# Fitting a minibinder to the helix and strand edge of a PepSY domain

A lone tryptophan marks one end of the binding site on this PepSY domain-containing protein from *Microbulbifer*. Beside it run the edge of a β-sheet and a helix bearing both hydrophobic and polar side chains.

Target sequence: MKPINKLILATIAATAIHPAIADEKPPPGAMALSTVLTKLEQQGFTPIVEVDLDKGRWKVEAYKGDQKHELEVDPNSAEILSDKPDS

Starting minibinder, 92 residues: MKFRAKPVDKETAEKLAEKIVKELSKKGFDEEEVREAALSKNKNLLSKGDVAYLQLGKLKNNGKDYVVNAQFEETEDGDYILEDIDYLEVLQ

The two are predicted to dock like this:
Amino acid sequence: MKPINKLILATIAATAIHPAIADEKPPPGAMALSTVLTKLEQQGFTPIVEVDLDKGRWKVEAYKGDQKHELEVDPNSAEILSDKPDS
Amino acid sequence: MKFRAKPVDKETAEKLAEKIVKELSKKGFDEEEVREAALSKNKNLLSKGDVAYLQLGKLKNNGKDYVVNAQFEETEDGDYILEDIDYLEVLQ
């Protein structure tokens, strides 16, 4: 198993004083979304064109070849829980 | 929380590309290949608010192919800060 190469160049400032009230957040312990996206791309899902957080899962629209797929992805493990071709 | 693909104009794409080239060349990626990937036609940012991802696709390094993703923060001035680059060797 080869680890992800992650070049952290700037720290995103946490705004704990003024949290975003309307946004759903990933569950505790979730891996960075950048890591999830890169792991999906490694598996051939590219380009990724939409990502939504819904009920604690990433809902992802991405292409594999010239077929669009709708994925549900576990935010903690990047495991693909559901994969449906979009016809 | 929803990220959507957003087209990027040429001037912005050139600025993002140069930031990525600077960092990836230090890791053995070819500068022109990185720049070309970042500037390819119809390149989009996957974005929400001030957070954006640029998907570079496959880039070669030392005989291996990597998928590469760059994360940016857009400032209030409309500039971009390169925050993170992820790259993974392509599965065989």
């Amino acid at each position: 198993m080869k680890p992800i190469n992650k070049l952290i160049l700037a720290t995103i400032a946490a705004t704990a004083i003024h949290p975003a009230i309307a946004d759903e957040k990933p569950p505790p312990g979730a891996m960075a979304l950048s890591t999830v996206l890169t792991k999906l791309e490694q598996q051939g899902f590219t380009p990724i064109v939409e990502v939504d957080l819904d009920k604690g899962r990433w809902k992802v629209e991405a292409y594999k070849g010239d077929q669009k797929h709708e994925l549900e992805v576990d935010p903690n493990s990047a495991e693909i829980l559901s994969d449906k071709p979009d016809s | 929380m929803k990220f959507r693909a957003k087209p990027v104009d040429k001037e912005t794409a050139e600025k993002l590309a140069e930031k990525i080239v600077k960092e990836l060349s230090k890791k053995g990626f070819d500068e022109e290949e990185v720049r070309e990937a970042a500037l390819s036609k119809n390149k989009n940012l996957l974005s929400k608010g001030d957070v954006a991802y640029l998907q570079l696709g496959k880039l070669k390094n030392n005989g291996k192919d990597y998928v590469v993703n760059a994360q940016f923060e857009e400032t209030e001035d409309g500039d971009y800060i390169l925050e993170d680059i992820d790259y993974l060797e392509v599965l065989q």

All structures and binding effects here come from computation rather than experiment.

The binder's first strand pairs with the backbone of target Val49, Val51 and Leu53. Its third, fourth and fifth strands cover the target helix from Leu33 to Gln42, and the fifth also meets the target's N-terminal segment. Each step makes substitutions in the working design, the best binder so far.

## Step 1: Met1→Leu + Phe3→Tyr

Binder Met1 lies against target Trp58 and pairs with the Leu53 backbone, while Phe3 touches target Leu33 and pairs with Val51. The variant is predicted to bind more weakly and is set aside. Tyr3 keeps the old contacts, but Leu1 loses both of methionine's, so a loosened strand end may be responsible.

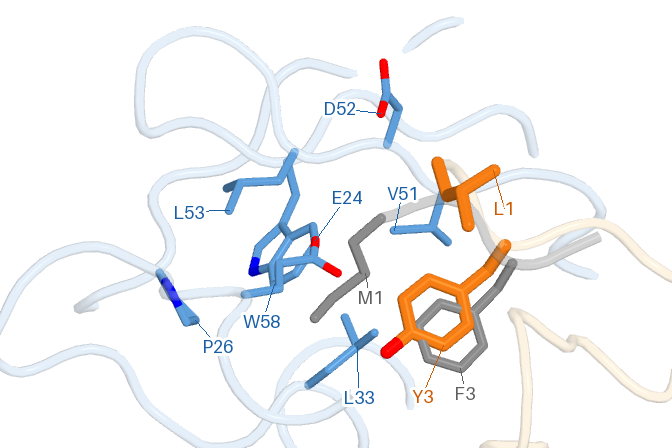
Met1→Leu + Phe3→Tyr, with old side chains gray, new ones orange and target residues, including Leu33, Leu53 and Trp58, blue. Each close-up shows one of several predicted models, with close polar atoms joined by dashes; the discussion ignores those that don't recur across predictions.

## Step 2: Arg4→Lys + Glu83→Phe + Tyr87→Phe

Binder Arg4 rests on target Glu50. In the fifth strand, Glu83 pairs with target Leu9 and Ala10, and Tyr87 with target Asn5. Computed binding goes down sharply. The binder docks differently and those pairings disappear, though no single substitution can be blamed.

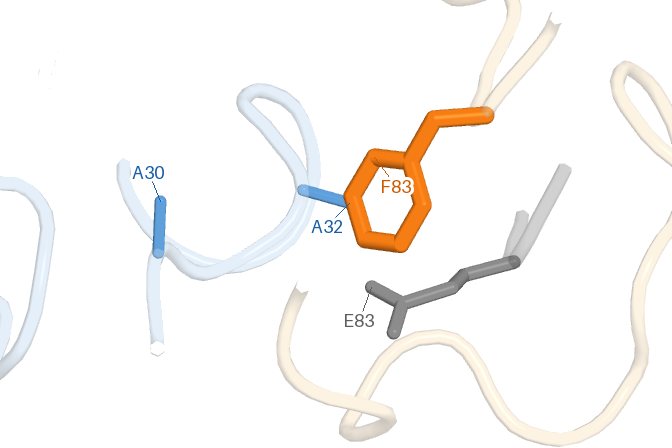
Glu83→Phe near target Ala30 and Ala32, with the old binder superimposed on the new pose.

## Step 3: Phe3→Tyr + Val67→Tyr + Asn69→Tyr

Binder Phe3 meets target Leu33. In the fourth strand, Val67 touches target Glu41 and Gln42, and Asn69 hydrogen-bonds to that glutamate. The combination is predicted to be severely damaging, and no reliable complex emerges. Two neighboring tyrosines may be too bulky to fit against the helix.

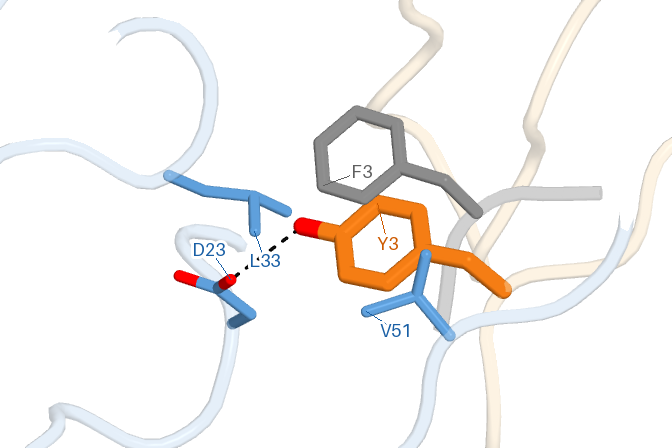
Phe3→Tyr with target Asp23, Leu33 and Val51.

## Step 4: Lys48→Gly + Glu89→Leu

Both original residues form salt bridges, Lys48 with target Asp23 and Glu89 with target Lys2. Computed binding goes up, and this becomes the working design.

Both bridges vanish, so they appear dispensable. Leu89 retains the backbone hydrogen bond to target Gln42, while binder Met1 and Phe3 gain packing against target Pro26 and Val51, respectively. A better-seated first strand could explain the gain, but the two substitutions' contributions cannot be separated.

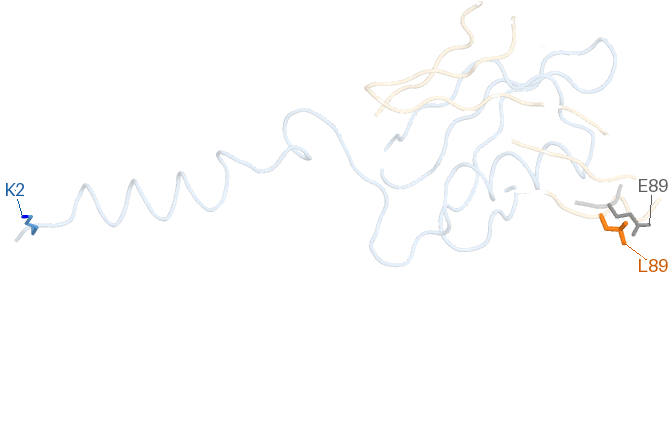
Glu89→Leu with target Lys2.

## Step 5: Leu46→Phe + Gln55→Leu

Binder Leu46, in the second strand, spans target Leu37 and Val49, where helix meets sheet. Gln55, in the third, touches target Glu41 and Ile48 and hydrogen-bonds to the latter's backbone. This pair is predicted to bind far more weakly. There is no trustworthy structure to inspect, but leucine cannot make that side-chain bond, and phenylalanine may crowd the junction.

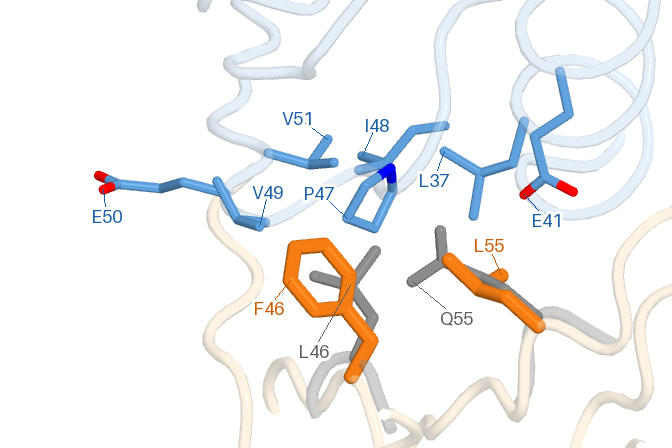
Leu46→Phe + Gln55→Leu placed on the earlier pose, near target Leu37, Glu41, Ile48 and Val49.

## Step 6: Lys2→Arg + Phe3→Leu + Ala5→Gly

Along the binder's first strand, Lys2 forms a salt bridge with target Glu50, Phe3 covers target Leu33 and Val51, and Ala5 touches target Val49. Computed binding goes down. Backbone pairing survives, but the salt bridge and these residues' packing against Leu33 and Val49 do not, suggesting that the strand needs side-chain support.

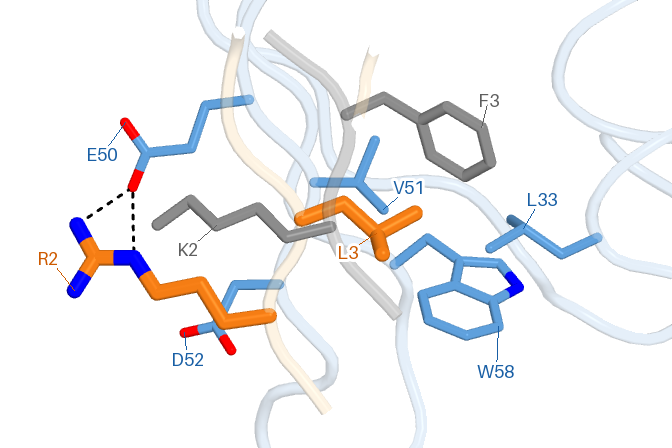
Lys2→Arg + Phe3→Leu beside target Leu33, Glu50, Val51 and Asp52.

## Step 7: Phe3→Leu + Leu46→Ile + Leu88→Val

Binder Phe3 and Leu46 each bridge the target's helix and strand, while Leu88, in the fifth strand, covers target Thr38, Lys39 and Gln42. The set is predicted to be damaging. Leu3 loses target Leu33, Ile46 trades target Leu37 for Ile48, and Val88 reaches only Thr38. Thinner coverage of the helix is a plausible cause.

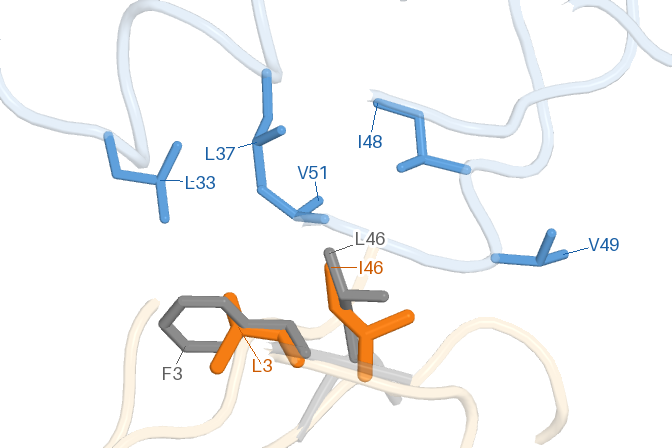
Phe3→Leu + Leu46→Ile near target Leu33, Leu37 and Ile48, with the old binder overlaid on the new pose.

## Step 8: Ala5→Leu + Glu36→Arg + Val90→Ala

Binder Ala5 meets target Val49 through both packing and a backbone hydrogen bond. Glu36, in the second helix, and Val90, in the terminal loop, have no persistent partner on the target. The variant is predicted to bind more tightly, and all three substitutions are carried forward.

Leu5 lies against Val49 without the backbone bond, and binder Leu91 regains contact with target Gln42. Leucine may bury more hydrophobic surface, although indirect effects of the other two substitutions remain possible.

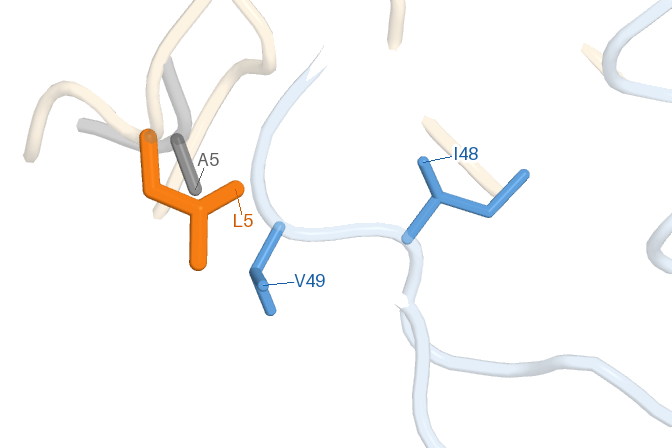
Ala5→Leu beside target Ile48 and Val49.

## Step 9: Leu46→Glu + Ala52→Ile + Leu88→Ser

Binder Leu46 sits on target Leu37 and Val49, Leu88 lies along the helix, and Ala52 makes no lasting contact. Computed binding drops steeply. The binder shifts, Glu46 disengages, and Ser88 only grazes target Thr38 and Gln42. Losing both leucines probably matters, particularly since a carboxylate is costly to bury against hydrophobic residues.

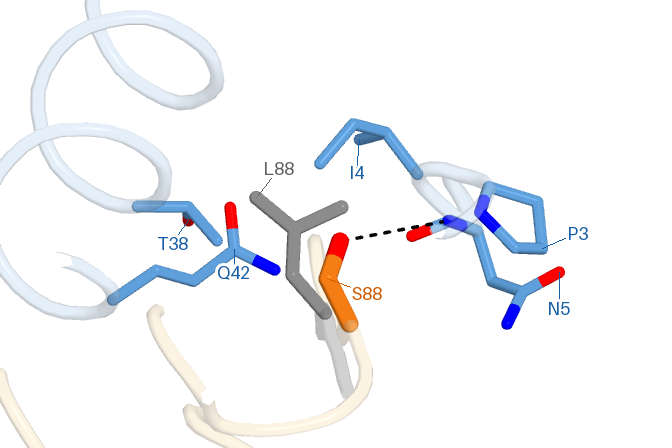
Leu88→Ser near target Ile4, Thr38 and Gln42, with the old binder aligned to the new pose.

## Step 10: Met1→Phe + Phe3→Val + Leu88→Ala

Binder Met1 pairs with target Leu53, Phe3 contacts target Leu33 and Val51, and Leu88 contacts target Thr38, Lys39 and Gln42. Weaker binding is predicted. Phe1 reaches target Leu33 and Trp58, but Val3 gives up Leu33, and Ala88 gives up Thr38 and Lys39. The new ring apparently cannot compensate for two shortened side chains.

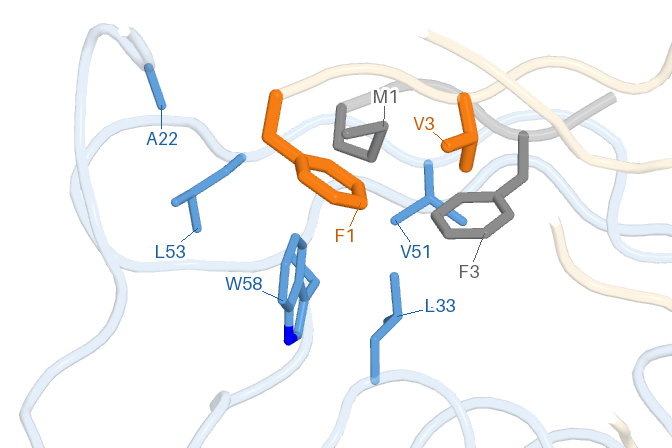
Met1→Phe + Phe3→Val among target Leu33, Val51, Leu53 and Trp58.

## Step 11: Glu31→Ala + Asn62→Asp

Neither Glu31, in the binder's second helix, nor Asn62, in a loop, consistently touches the target. Computed binding is essentially unchanged, and the working design stays. The replacements make no lasting contact either, which probably explains why the altered charges matter little.

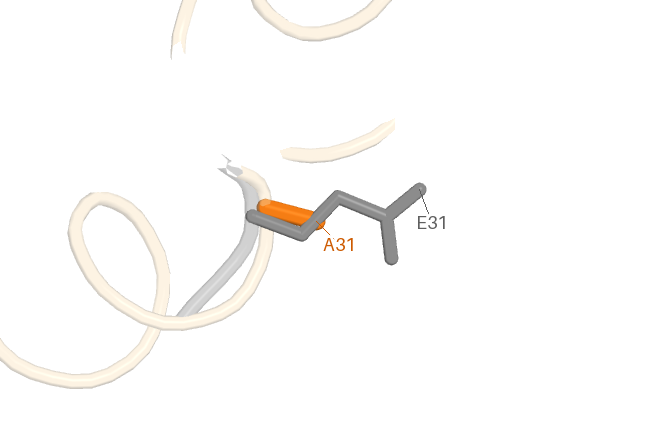
Glu31→Ala, with no target residue near enough to show.

## Step 12: Phe3→Leu + Leu91→Met

Binder Phe3 spans target Leu33 and Val51, and Leu91, near the C-terminus, leans on target Gln42. The pair is predicted to be damaging. Met91 preserves its contact, whereas Leu3 again falls short of Leu33, making the missing ring the likelier cause.

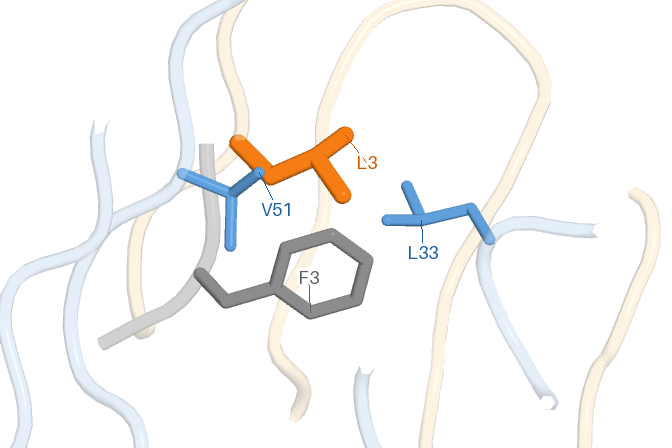
Phe3→Leu with target Leu33 and Val51.

## Step 13: Phe3→Met + Gln71→Tyr

Binder Phe3, against target Leu33 and Val51, now changes alongside Gln71, a fourth-strand residue that just brushes target Ser34. Computed binding falls a long way. Met3 keeps only the backbone pairing with Val51, and Tyr71 adds no packing. A flexible chain seems a poor substitute for the ring, though the tyrosine may share responsibility.

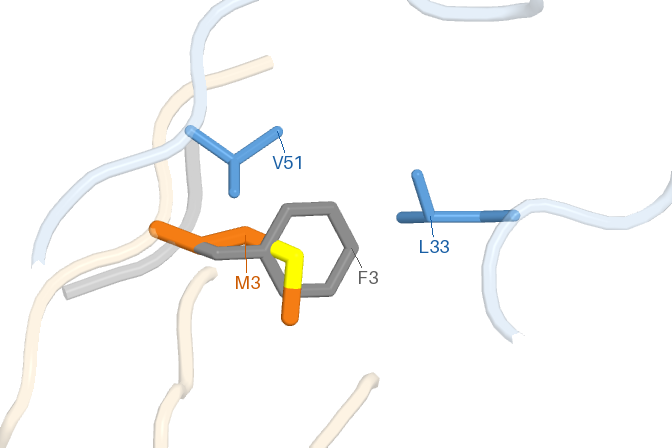
Phe3→Met beside target Leu33 and Val51.

## Step 14: Leu46→Trp + Tyr53→His + Leu91→Thr

From the binder's third strand, Tyr53 covers target Leu33, Ser34 and Leu37. Binder Leu46 also touches Leu37, and Leu91 meets target Gln42. The variant is predicted to bind much more weakly, and its placement is uncertain. Tryptophan may overfill the junction while the smaller, more polar histidine covers the leucines poorly.

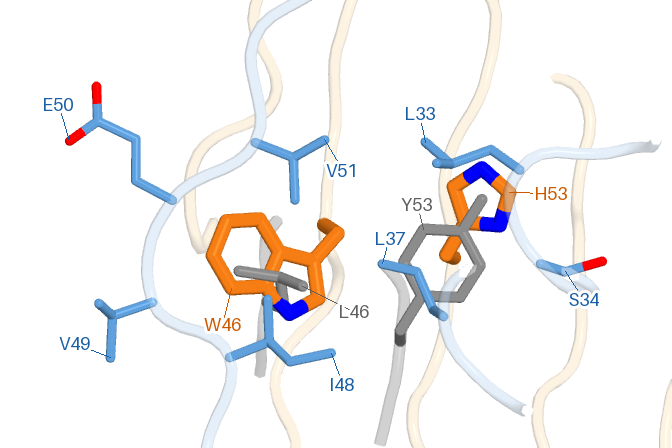
Leu46→Trp + Tyr53→His with target Leu33, Ser34, Leu37 and Val49.

## Step 15: Leu46→Ile + Gln55→Asn

Binder Leu46 contacts target Leu37 and Val49, while Gln55 contacts target Glu41 and Ile48. These substitutions are predicted to be tolerated, with no clear gain, and are not kept. Ile46 lies against Ile48 and Val49, and Asn55 hydrogen-bonds to Glu41 as binder Asn69 lets go of it. Chemically similar residues seem able to redistribute the work.

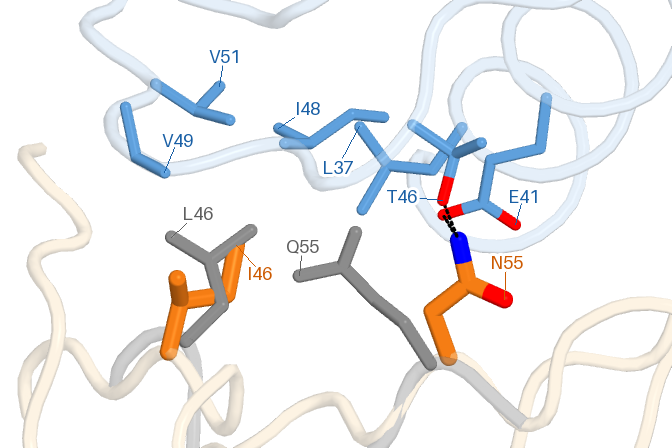
Leu46→Ile + Gln55→Asn near target Glu41, Ile48 and Val49, with the old binder fitted onto the new pose.

## Step 16: Leu5→Gln + Asn69→Phe

Binder Leu5 rests on target Val49, and Asn69 hydrogen-bonds to target Thr38 and Glu41. A large loss of computed binding follows. Gln5 still touches Val49 and restores the backbone bond. Phe69 presses against target Leu37, Thr38 and Glu41, so the likelier problem is covering polar groups without offering them hydrogen bonds.

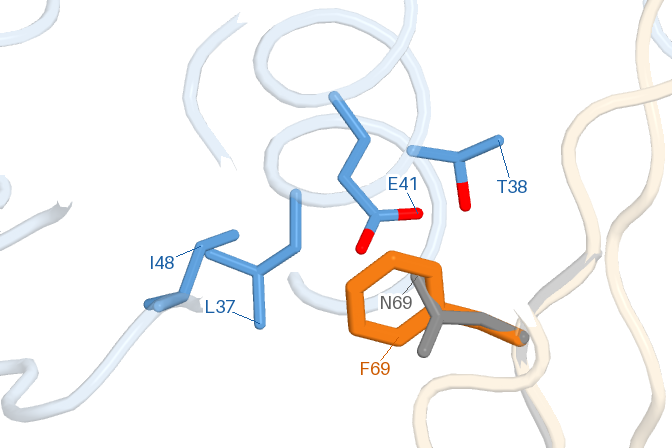
Asn69→Phe against target Leu37, Thr38 and Glu41, with the old binder superimposed on the new pose.

## Step 17: Gln55→Arg + Asp86→Glu + Leu88→Phe

Binder Gln55 hydrogen-bonds to the target's Ile48 backbone, Asp86 bonds to target Ser34 and Thr35, and Leu88 covers target Thr38, Lys39 and Gln42. The variant is predicted to bind more weakly.

Arg55 gains a salt bridge with target Glu41, but Glu86 keeps only Ser34 and Phe88 only Thr38. The binder shifts, taking its Leu46 off target Leu37 and Val49. These losses apparently outweigh the new charge pair.

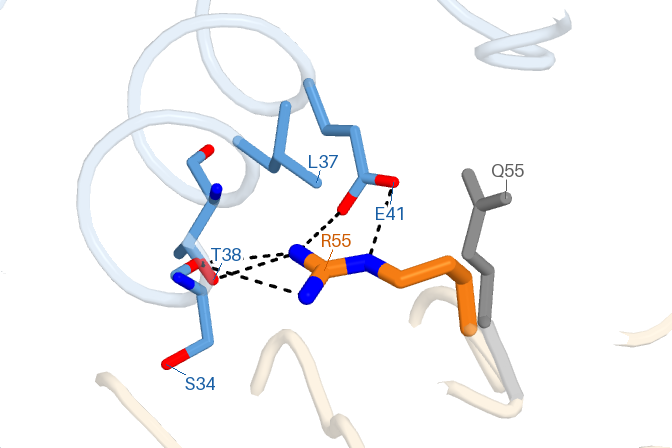
Gln55→Arg near target Ser34, Leu37, Thr38 and Glu41, with the old binder overlaid on the new pose.

## Step 18: Leu5→Trp + Tyr53→Val

Binder Leu5 touches target Val49, and Tyr53 lies across target Leu33, Ser34 and Leu37. The change is predicted to be highly damaging. Val53 keeps the same neighbors and Trp5 adds target Pro47 and Ile48, yet the binder moves and its Leu46 loses both partners. Adding bulk in one place while removing it in another may tilt the sheet.

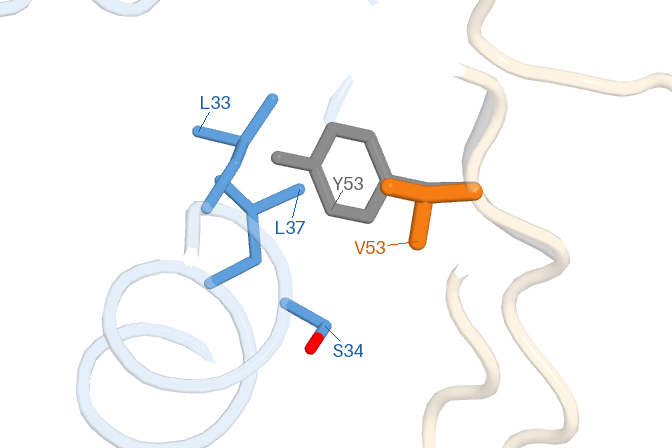
Tyr53→Val by target Leu33, Ser34 and Leu37, with the old binder aligned to the new pose.

## Step 19: Lys2→Leu + Leu46→Phe + Ala90→Gln

Binder Lys2 touches target Asp52, Leu46 spans target Leu37 and Val49, and Ala90 has no regular partner. Computed binding goes down markedly. All three replacements gain contacts, with Phe46 reaching Leu37 and the target strand from Ile48 to Val51. However, binder Phe3 loses packing against target Val51, as does Gln55 against target Glu41 and Ile48. The larger ring may wedge its neighbors away, consistent with step 5.

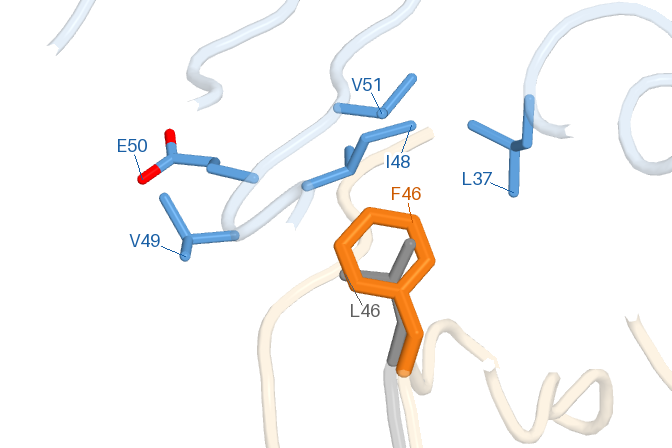
Leu46→Phe near target Leu37 and Ile48 through Val51, with the old binder fitted onto the new pose.

## The resulting design

The best design overall comes from step 8 and carries Ala5→Leu + Glu36→Arg + Lys48→Gly + Glu89→Leu + Val90→Ala. It is predicted to bind more tightly than the starting binder, through a confidently modelled interface.

Final sequence: MKFRLKPVDKETAEKLAEKIVKELSKKGFDEEEVRRAALSKNKNLLSGGDVAYLQLGKLKNNGKDYVVNAQFEETEDGDYILEDIDYLLALQ

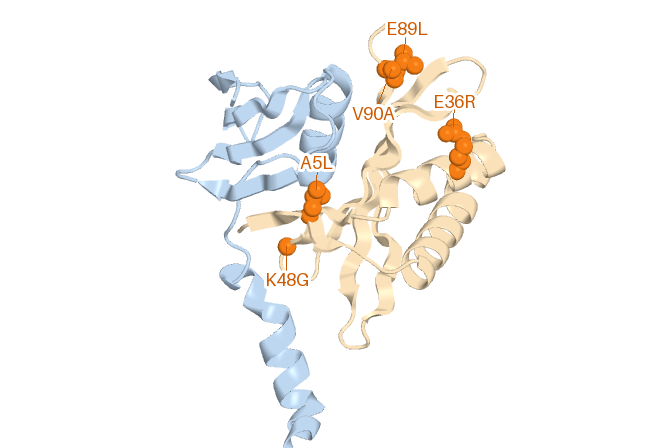
The final complex, with the target pale blue, the binder pale orange and side chains that differ from the start as orange spheres.

## What this target wants from a binder

The predictions favor a strand paired with the target's sheet edge at Val51 and Leu53, backed by closely fitted hydrophobic side chains. Because substitutions always come in groups here, each positional preference is an inference.

Over target Leu33, Leu37, Val49 and Val51, the favored binder has phenylalanine at position 3, leucine at 5, a medium aliphatic residue at 46 and tyrosine at 53. For the polar part of the helix, the predictions favor amides at binder positions 55 and 69, around target Thr38 and Glu41, and aspartate at 86, facing target Ser34 and Thr35. Binder Val67 and Leu88 extend the packing toward target Gln42.

They disfavor non-aromatic residues at binder position 3, aromatic rings at 46 or 69, smaller side chains at 53 or 88, and a charge at 46. Extra contacts, whether a salt bridge to target Glu41 or a ring against target Trp58, bring no predicted advantage in variants that disturb this central fit.